The starting design is a 75-residue minibinder that sits against a CarD-like transcriptional regulator, or possibly one domain of it. Every structure and binding outcome described here comes from a computer prediction, and none has been measured.

Target sequence: MMYRTGTKVVYPTHGVGWIEAIENKEVGGGPQAFYVVRIIGNGMTILVPTKNAKRVGLREVIEASEIPKILAILKKNDLEISSNWNRRFKDNLERIRTGSLFEVALVLRKLVLLQKERSLSFGEKTMLENVRRLIVSEISHASGIDQERAKVLVEQAVGHYR

Starting design: MSLKDAELLGILFFGGKIILIIYELPDGRFLVVDYDDNGTISVRVVSEDDAVWFSLKLHLVLFRLFREEKRREER

The binder's first strand pairs with the target's strand at Thr45 and Leu47. Its helix lies across the target's Thr13 loop and a helical face that includes Leu93 and Arg97. Each trial alters the template, meaning the best design so far, and is judged against it. Swapped residues always belong to the binder, and the partners they touch belong to the target.

## Trial 1

Q: Phe13 pairs with the target's Thr45 and rests on Leu47, Phe14 lies on Asn42 and Gly43, and Leu62 touches Met44. What does F13N+F14Y+L62Q do?

A: It underperforms badly in silico, and no reliable placement emerges. All three swaps add polarity, which may weaken packing around the target's strand.

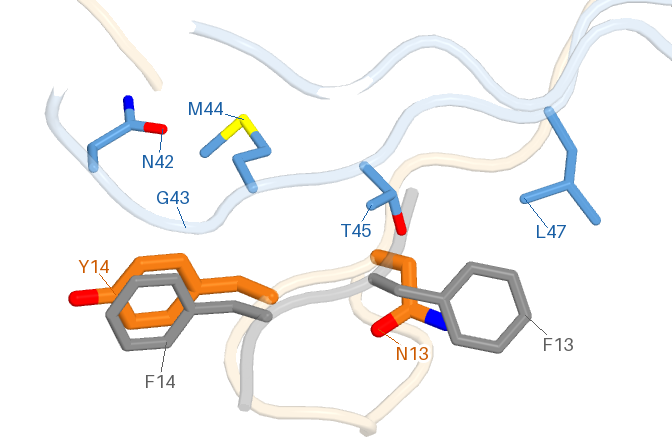
F13N and F14Y near the target's Asn42, Thr45 and Leu47, with old side chains gray, new ones orange and target residues blue. Only one of the repeated predictions is pictured each time, with dashes for its possible hydrogen bonds; the text counts only contacts that most of the models share.

## Trial 2

Q: Ile11 pairs with the target's Leu47, Trp53 nestles among Phe89, Leu93, Gly123, Thr126 and Met127, and Leu60 grazes Glu129 and its neighbors. How does I11F+W53M+L60F fare?

A: Binding is predicted to weaken greatly, and the binder's position becomes uncertain. Methionine may be too slender to replace the broad tryptophan ring, though either new phenylalanine could also interfere.

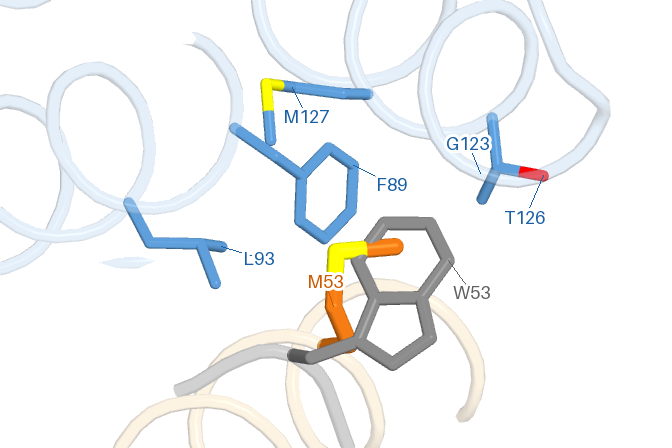
W53M with the target's Phe89, Leu93 and Met127.

## Trial 3

Q: Phe14 covers the target's Asn42 and Gly43, Ser55 touches Thr13, and His59 lies on His14 while hydrogen-bonding to Asn42 and Arg133. What follows from F14R+S55T+H59D?

A: The variant underperforms by a wide margin in silico and finds no convincing fit. Two new charges enter the interface, and the cost of shedding their surrounding water may go unrepaid.

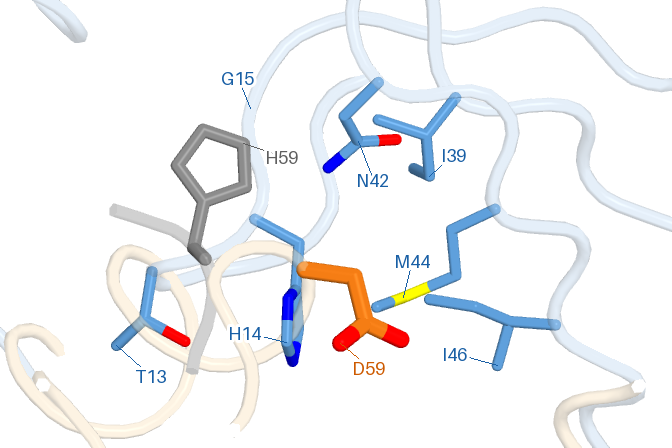
H59D, laid onto the earlier design's pose, near the target's His14, Asn42 and Met44.

## Trial 4

Q: Glu7 and Glu24 form salt bridges with the target's Lys51 and Arg55 respectively, while Leu8 rests on Phe34 and Pro49. What happens with E7Q+L8V+E24L?

A: A large weakening of binding is predicted, with no dependable arrangement of the chains. Removing both acids from a positively charged patch is a plausible cause, and the shorter valine may contribute.

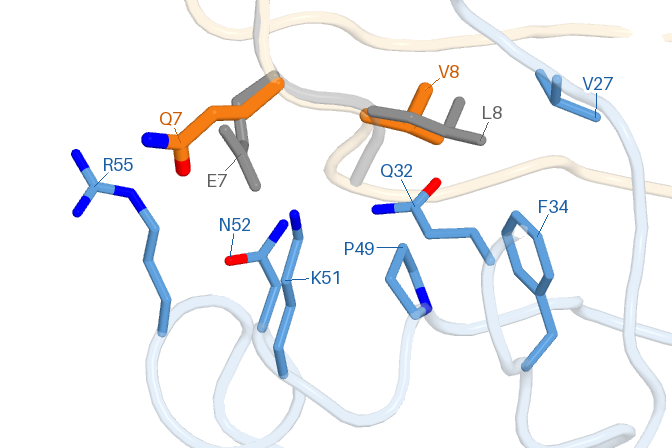
L8V and E7Q near the target's Phe34, Pro49, Lys51 and Arg55.

## Trial 5

Q: Glu7 pairs with the target's Lys51, Leu58 has no lasting partner, and Leu62 touches Met44. How does E7K+L58Y+L62M compare?

A: In silico it underperforms severely, leaving the binding geometry unresolved. Lysine would bring positive charge toward the target's Lys51 and Arg55, so repulsion is the leading suspect.

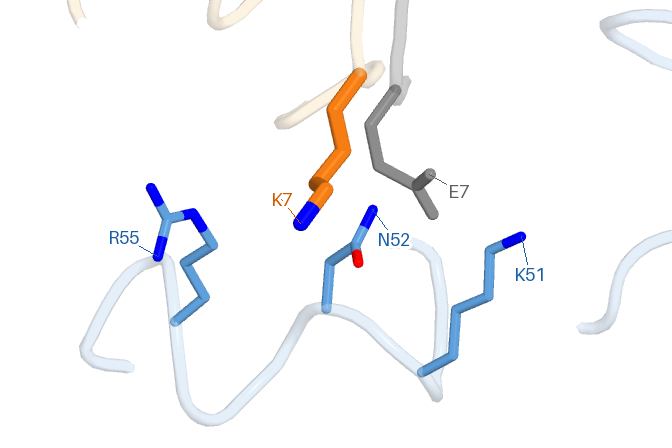
E7K beside the target's Lys51, Asn52 and Arg55.

## Trial 6

Q: Leu9 touches the target's Asn52 and Val56, Val52 lies against Leu93 and Arg97, and Phe63 leans on Arg133. What comes of L9W+V52G+F63Q?

A: Predicted binding weakens sharply, and the model cannot place the binder with confidence. Tryptophan may crowd the strand's site, while glycine removes a packing side chain and tends to destabilize helices.

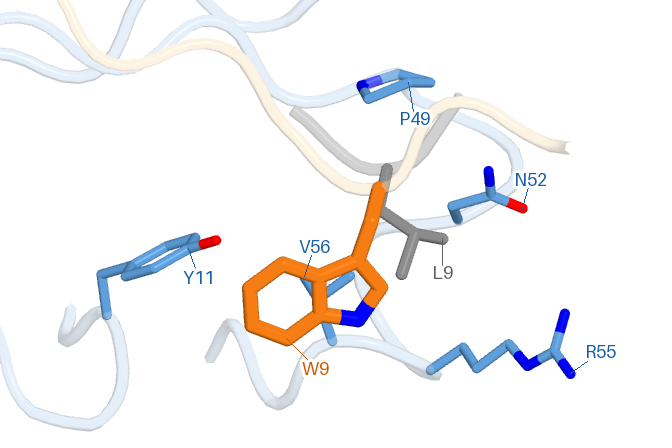
L9W near the target's Asn52, Arg55 and Val56.

## Trial 7

Q: Phe13 shares a backbone hydrogen bond with the target's Thr45 and lies over Thr45 and Leu47. What does F13I do alone?

A: It outperforms the starting design in silico and becomes the template. Ile13 keeps those contacts, and the binder's Ile11 now also presses on the target's Leu47. Isoleucine branches close to the backbone and favors strands, so it probably steadies the pairing while staying hydrophobic.

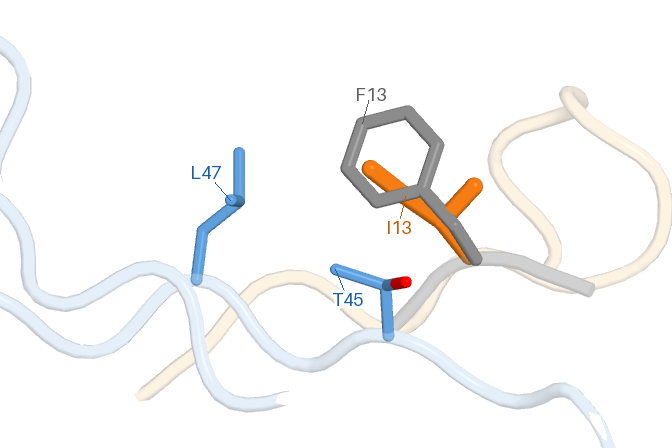
F13I beside the target's Thr45 and Leu47.

## Trial 8

Q: Leu8 rests on the target's Phe34 and Pro49, Leu12 on Met44 and Ile46, and Leu56 on Thr13, Ile96 and Asn130. Where does L8G+L12W+L56V lead?

A: It is predicted to weaken binding greatly. Trp12 adds contacts with the target's Tyr11 and His14, but Gly8 keeps only a backbone hydrogen bond and Val56 loses Ile96 and Asn130. The binder's Ser55 also loses its hydrogen bonds to the target's Thr13 and His14. These losses seem to outweigh anything the larger ring offers.

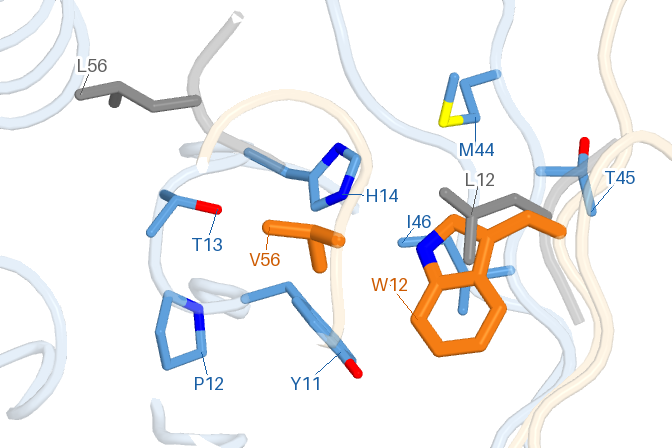
L12W and L56V near the target's Tyr11, Thr13, His14 and Met44.

## Trial 9

Q: Ile13 lies on the target's Thr45 and Leu47, Glu24 pairs with Arg55, and Leu56 sits among Thr13, Ile96 and Asn130. What is the effect of I13N+E24Q+L56F?

A: The design heavily underperforms the template in silico, without a trustworthy docking position. Asparagine again replaces a hydrophobic strand residue, an acid is neutralized, and phenylalanine may overfill its site. Any of these could be responsible.

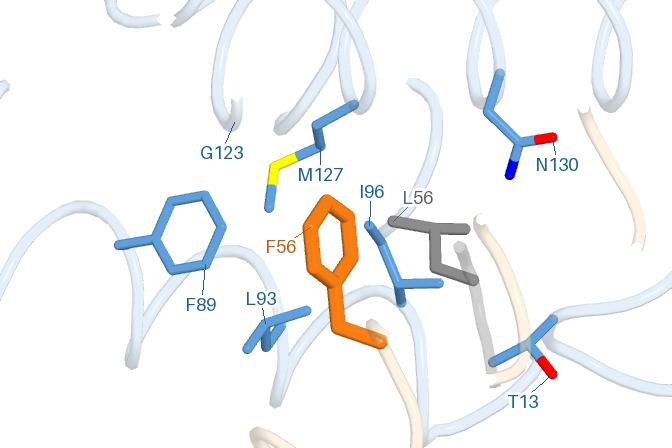
L56F among the target's Thr13, Leu93, Ile96 and Asn130.

## Trial 10

Q: Trp53 fills the patch around the target's Phe89 and Leu93, Leu56 reaches Thr13, Ile96 and Asn130, and Phe66 covers Gly41 to Gly43. How does W53E+L56I+F66M turn out?

A: Much weaker binding is predicted. Glu53 and Met66 hold no lasting contacts, Ile56 retains only Thr13, and the binder's Asp49 loses its salt bridge to the target's Lys90. A charge in place of tryptophan on this largely nonpolar patch likely loosens the helix.

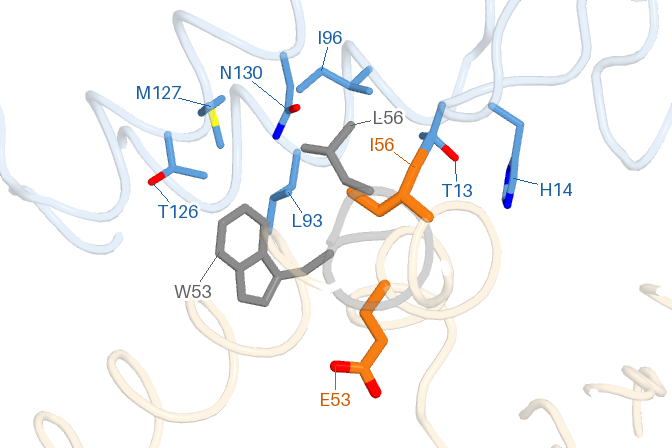
L56I and W53E near the target's Thr13, Leu93 and Met127.

## Trial 11

Q: Glu7 bridges to the target's Lys51 and Arg55, Leu56 touches Thr13, Ile96 and Asn130, and Phe66 lies on the Gly41 loop. What does E7D+L56E+F66W bring?

A: It underperforms drastically in silico, and the binder shifts. Asp7 preserves both salt bridges, but Glu56 moves to the target's Phe89 and Trp66 has no stable partner. The helix also loses contacts with the target's Arg97. Charge at the partly buried position 56 is a likely cause.

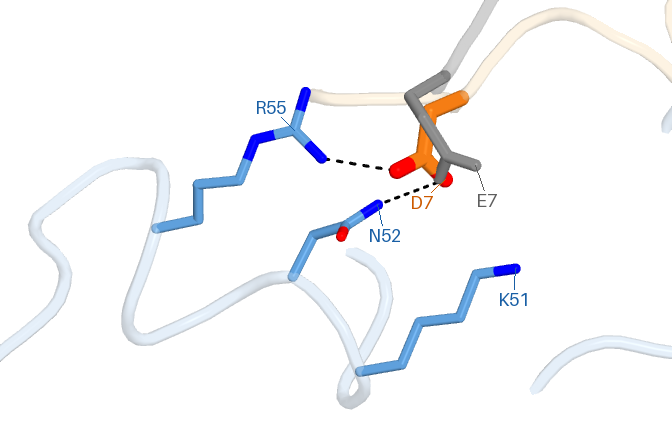
E7D beside the target's Lys51, Asn52 and Arg55.

## Trial 12

Q: Leu12 touches the target's Met44 and Ile46, Leu56 meets Thr13, Ile96 and Asn130, and Phe63 rests on Asn42 and Arg133. How does L12F+L56I+F63I perform?

A: It is predicted to strengthen binding, and all three swaps enter the template. Phe12 adds the target's Tyr11 to its partners, Ile56 keeps all of leucine's, and Ile63 retains only Asn42. The added aromatic packing may help, though no swap is isolated. L56I also appeared in trial 10, which suggests that its companions caused the loss there.

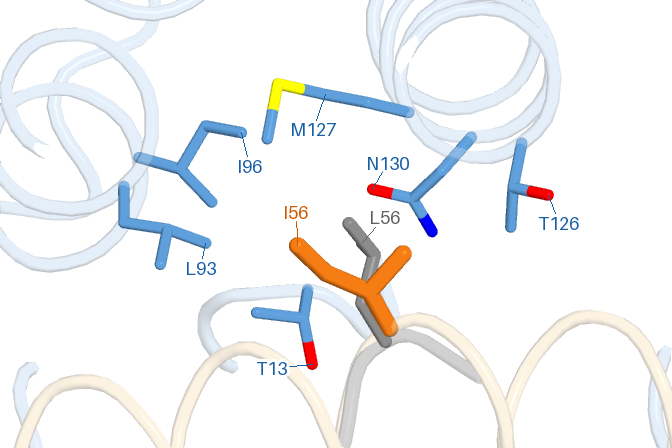
L56I among the target's Thr13, Ile96 and Asn130.

## Trial 13

Q: Leu62 now lies against the target's Asn42 and Met44. Does L62H make a difference?

A: Predicted binding is essentially unchanged, so the template stays. His62 keeps Met44 but loses Asn42. The binder's Leu58 gains contact with the target's Met44, while His59 loses a hydrogen bond to His14. These changes may cancel, and position 62 appears to tolerate some polarity.

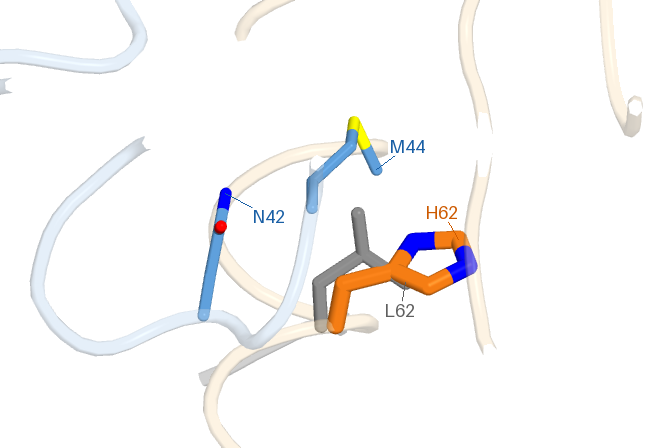
L62H beside the target's Asn42 and Met44.

## Trial 14

Q: Leu8 touches the target's Phe34 and Pro49, Glu48 rests on Arg97 and forms a salt bridge with it, and Leu62 meets Asn42 and Met44. What about L8V+E48A+L62H?

A: This combination underperforms in silico. Val8 keeps its partners and adds Val27, but Ala48 lets go of Arg97 and His62 only brushes Asn130 and Arg133. The binder's Ile56 also loses the target's Ile96. Since L62H alone was neutral, the loss may stem from alanine's short reach, although valine cannot be excluded.

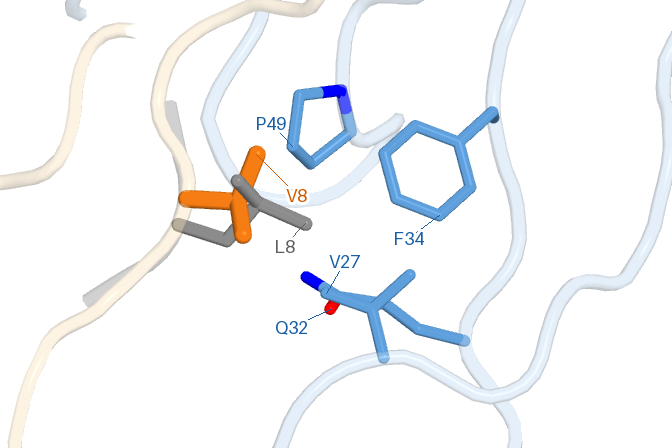
L8V near the target's Val27, Phe34 and Pro49.

## Trial 15

Q: Glu48 engages the target's Arg97, Ile56 touches Thr13, Ile96 and Asn130, and Leu62 lies on Asn42 and Met44. What results from E48Y+I56V+L62F?

A: The swaps are predicted to weaken binding. Tyr48 rests on Arg97 without a salt bridge, Val56 misses Ile96, and Phe62 keeps only Met44. Valine lost Ile96 in trial 8 too, suggesting that it is too short here.

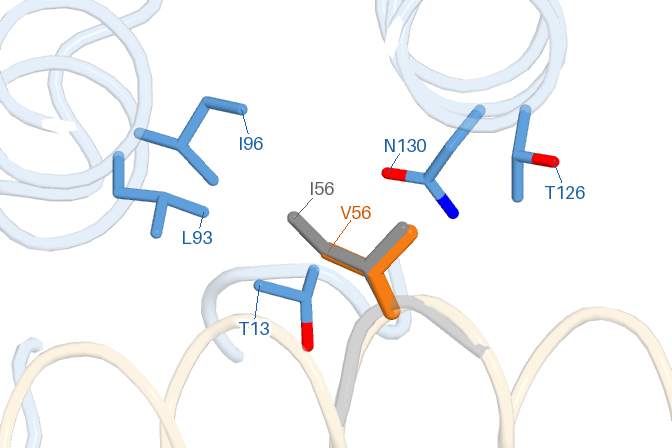
I56V among the target's Thr13, Ile96 and Asn130.

## Trial 16

Q: Glu48 pairs with the target's Arg97, His59 hydrogen-bonds to His14 and Asn42, and Phe66 covers Gly41 to Gly43. How does E48K+H59S+F66H fare?

A: It outperforms the template in silico and replaces it. Ser59 hydrogen-bonds to the target's Thr13 backbone and Arg133 while still touching His14, and His66 keeps the loop contacts. Lys48 rests on Arg97 despite their matching charges, so that salt bridge is dispensable here. The small serine may let the helix seat better, as the binder's Val52 gains the target's Leu93 and Ile63 gains Arg133, but credit cannot be divided among the swaps.

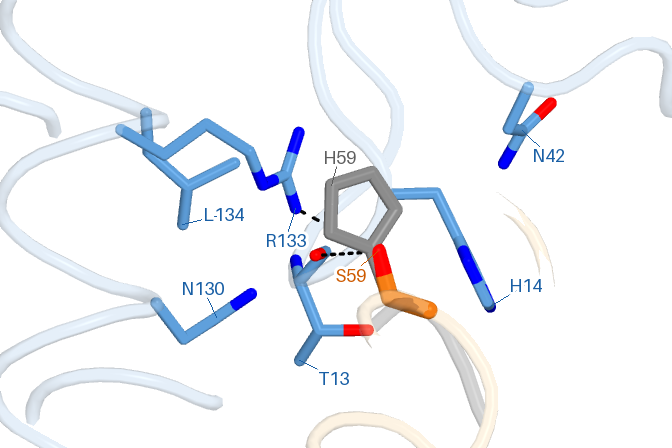
H59S near the target's Thr13, His14 and Arg133.

## Trial 17

Q: Val52 touches the target's Leu93, Ile96 and Arg97, Ser55 hydrogen-bonds to Thr13 and His14, and His66 covers the Gly41 loop. What does V52T+S55L+H66E change?

A: It performs on a par with the template in silico and is not adopted. Thr52 loses Ile96 but hydrogen-bonds to Arg97, Leu55 trades hydrogen bonds for packing on Thr13 and His14, and Glu66 keeps only Asn42. Gains and losses seem to balance.

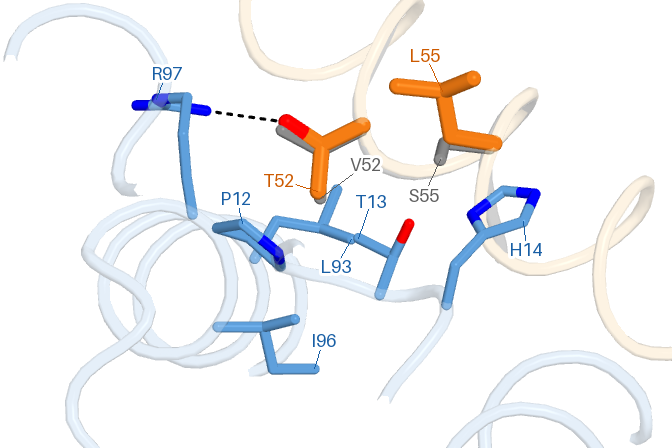
V52T and S55L near the target's Thr13, His14, Leu93 and Arg97.

## Trial 18

Q: Ile19 has no regular target partner, Ser59 links the target's Thr13 and Arg133, and His66 lies on Gly41 to Gly43. What follows from I19T+S59H+H66E?

A: Binding is predicted to weaken substantially. Thr19 skims Met44, His59 hydrogen-bonds to His14 and Asn42 in place of serine's partners, and Glu66 touches only Asn42. These contacts do not explain so large a drop, since His59 served in earlier templates and Glu66 appeared in a neutral trial. Threonine might disturb the binder's own fold.

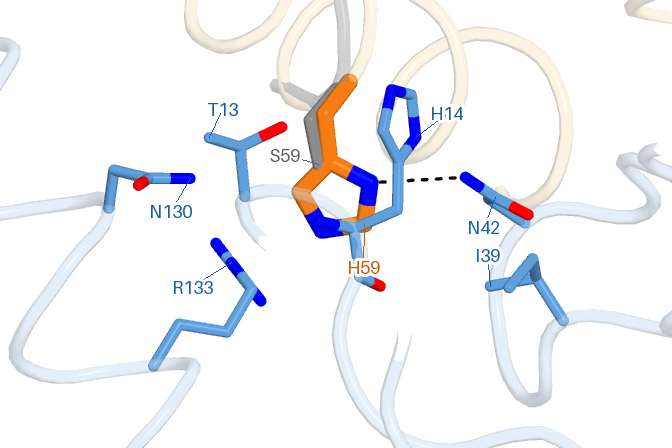
S59H near the target's Thr13, His14, Asn42 and Arg133.

## Trial 19

Q: Leu9 touches the target's Asn52, Arg55 and Val56, Ile11 rests on Val27 and Leu47, and Leu58 meets His14. How does L9R+I11V+L58P compare?

A: In silico it underperforms by a long way. Val11 keeps its contacts, but Arg9 brings positive charge near the target's Arg55 and Pro58 loses His14. The binder's Glu7 also loses its salt bridge to the target's Lys51. Repulsion and a proline-distorted helix are both plausible causes.

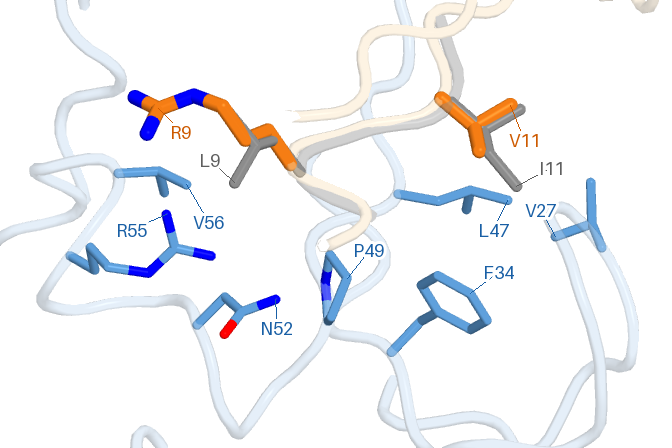
L9R and I11V near the target's Val27, Leu47 and Arg55.

## The overall best design

The template from trial 16 is the best. It carries L12F+F13I+E48K+L56I+H59S+F63I+F66H, has a confidently modelled interface, and far outperforms the starting design in silico.

Final design: MSLKDAELLGIFIFGGKIILIIYELPDGRFLVVDYDDNGTISVRVVSKDDAVWFSIKLSLVLIRLHREEKRREER

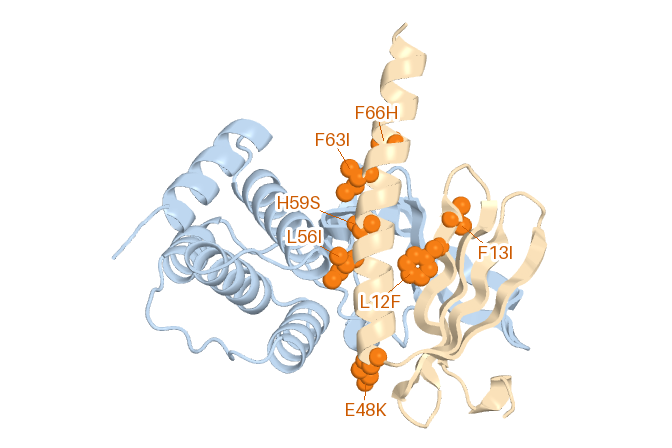
The final complex, with the target pale blue, the binder pale orange and side chains that differ from the start as orange spheres.

## What this target wants

The predictions favor a hydrophobic binder strand paired with the target's Thr45 and Leu47. Ile13 is the only improvement shown in isolation, and it works alongside Ile11 and Phe12, which covers the target's Tyr11, Met44 and Ile46. Nearby, the favored designs keep leucines at 8 and 9, and acids at 7 and 24 facing the target's Lys51 and Arg55.

On the helix, the predictions favor Trp53 against the target's Phe89 and Leu93, and isoleucine or leucine at 56, long enough to reach Ile96. A small hydrogen-bonding residue at 59 appears to suit the target's Thr13 and Arg133. Binder positions 52, 55 and 62 allow some variety, and 48 need not be acidic.

Mostly on the evidence of combined swaps, the predictions argue against positive charge at binder positions 7 and 9, asparagine at 13, acids at 53, 56 or 59, and glycine or proline within the helix.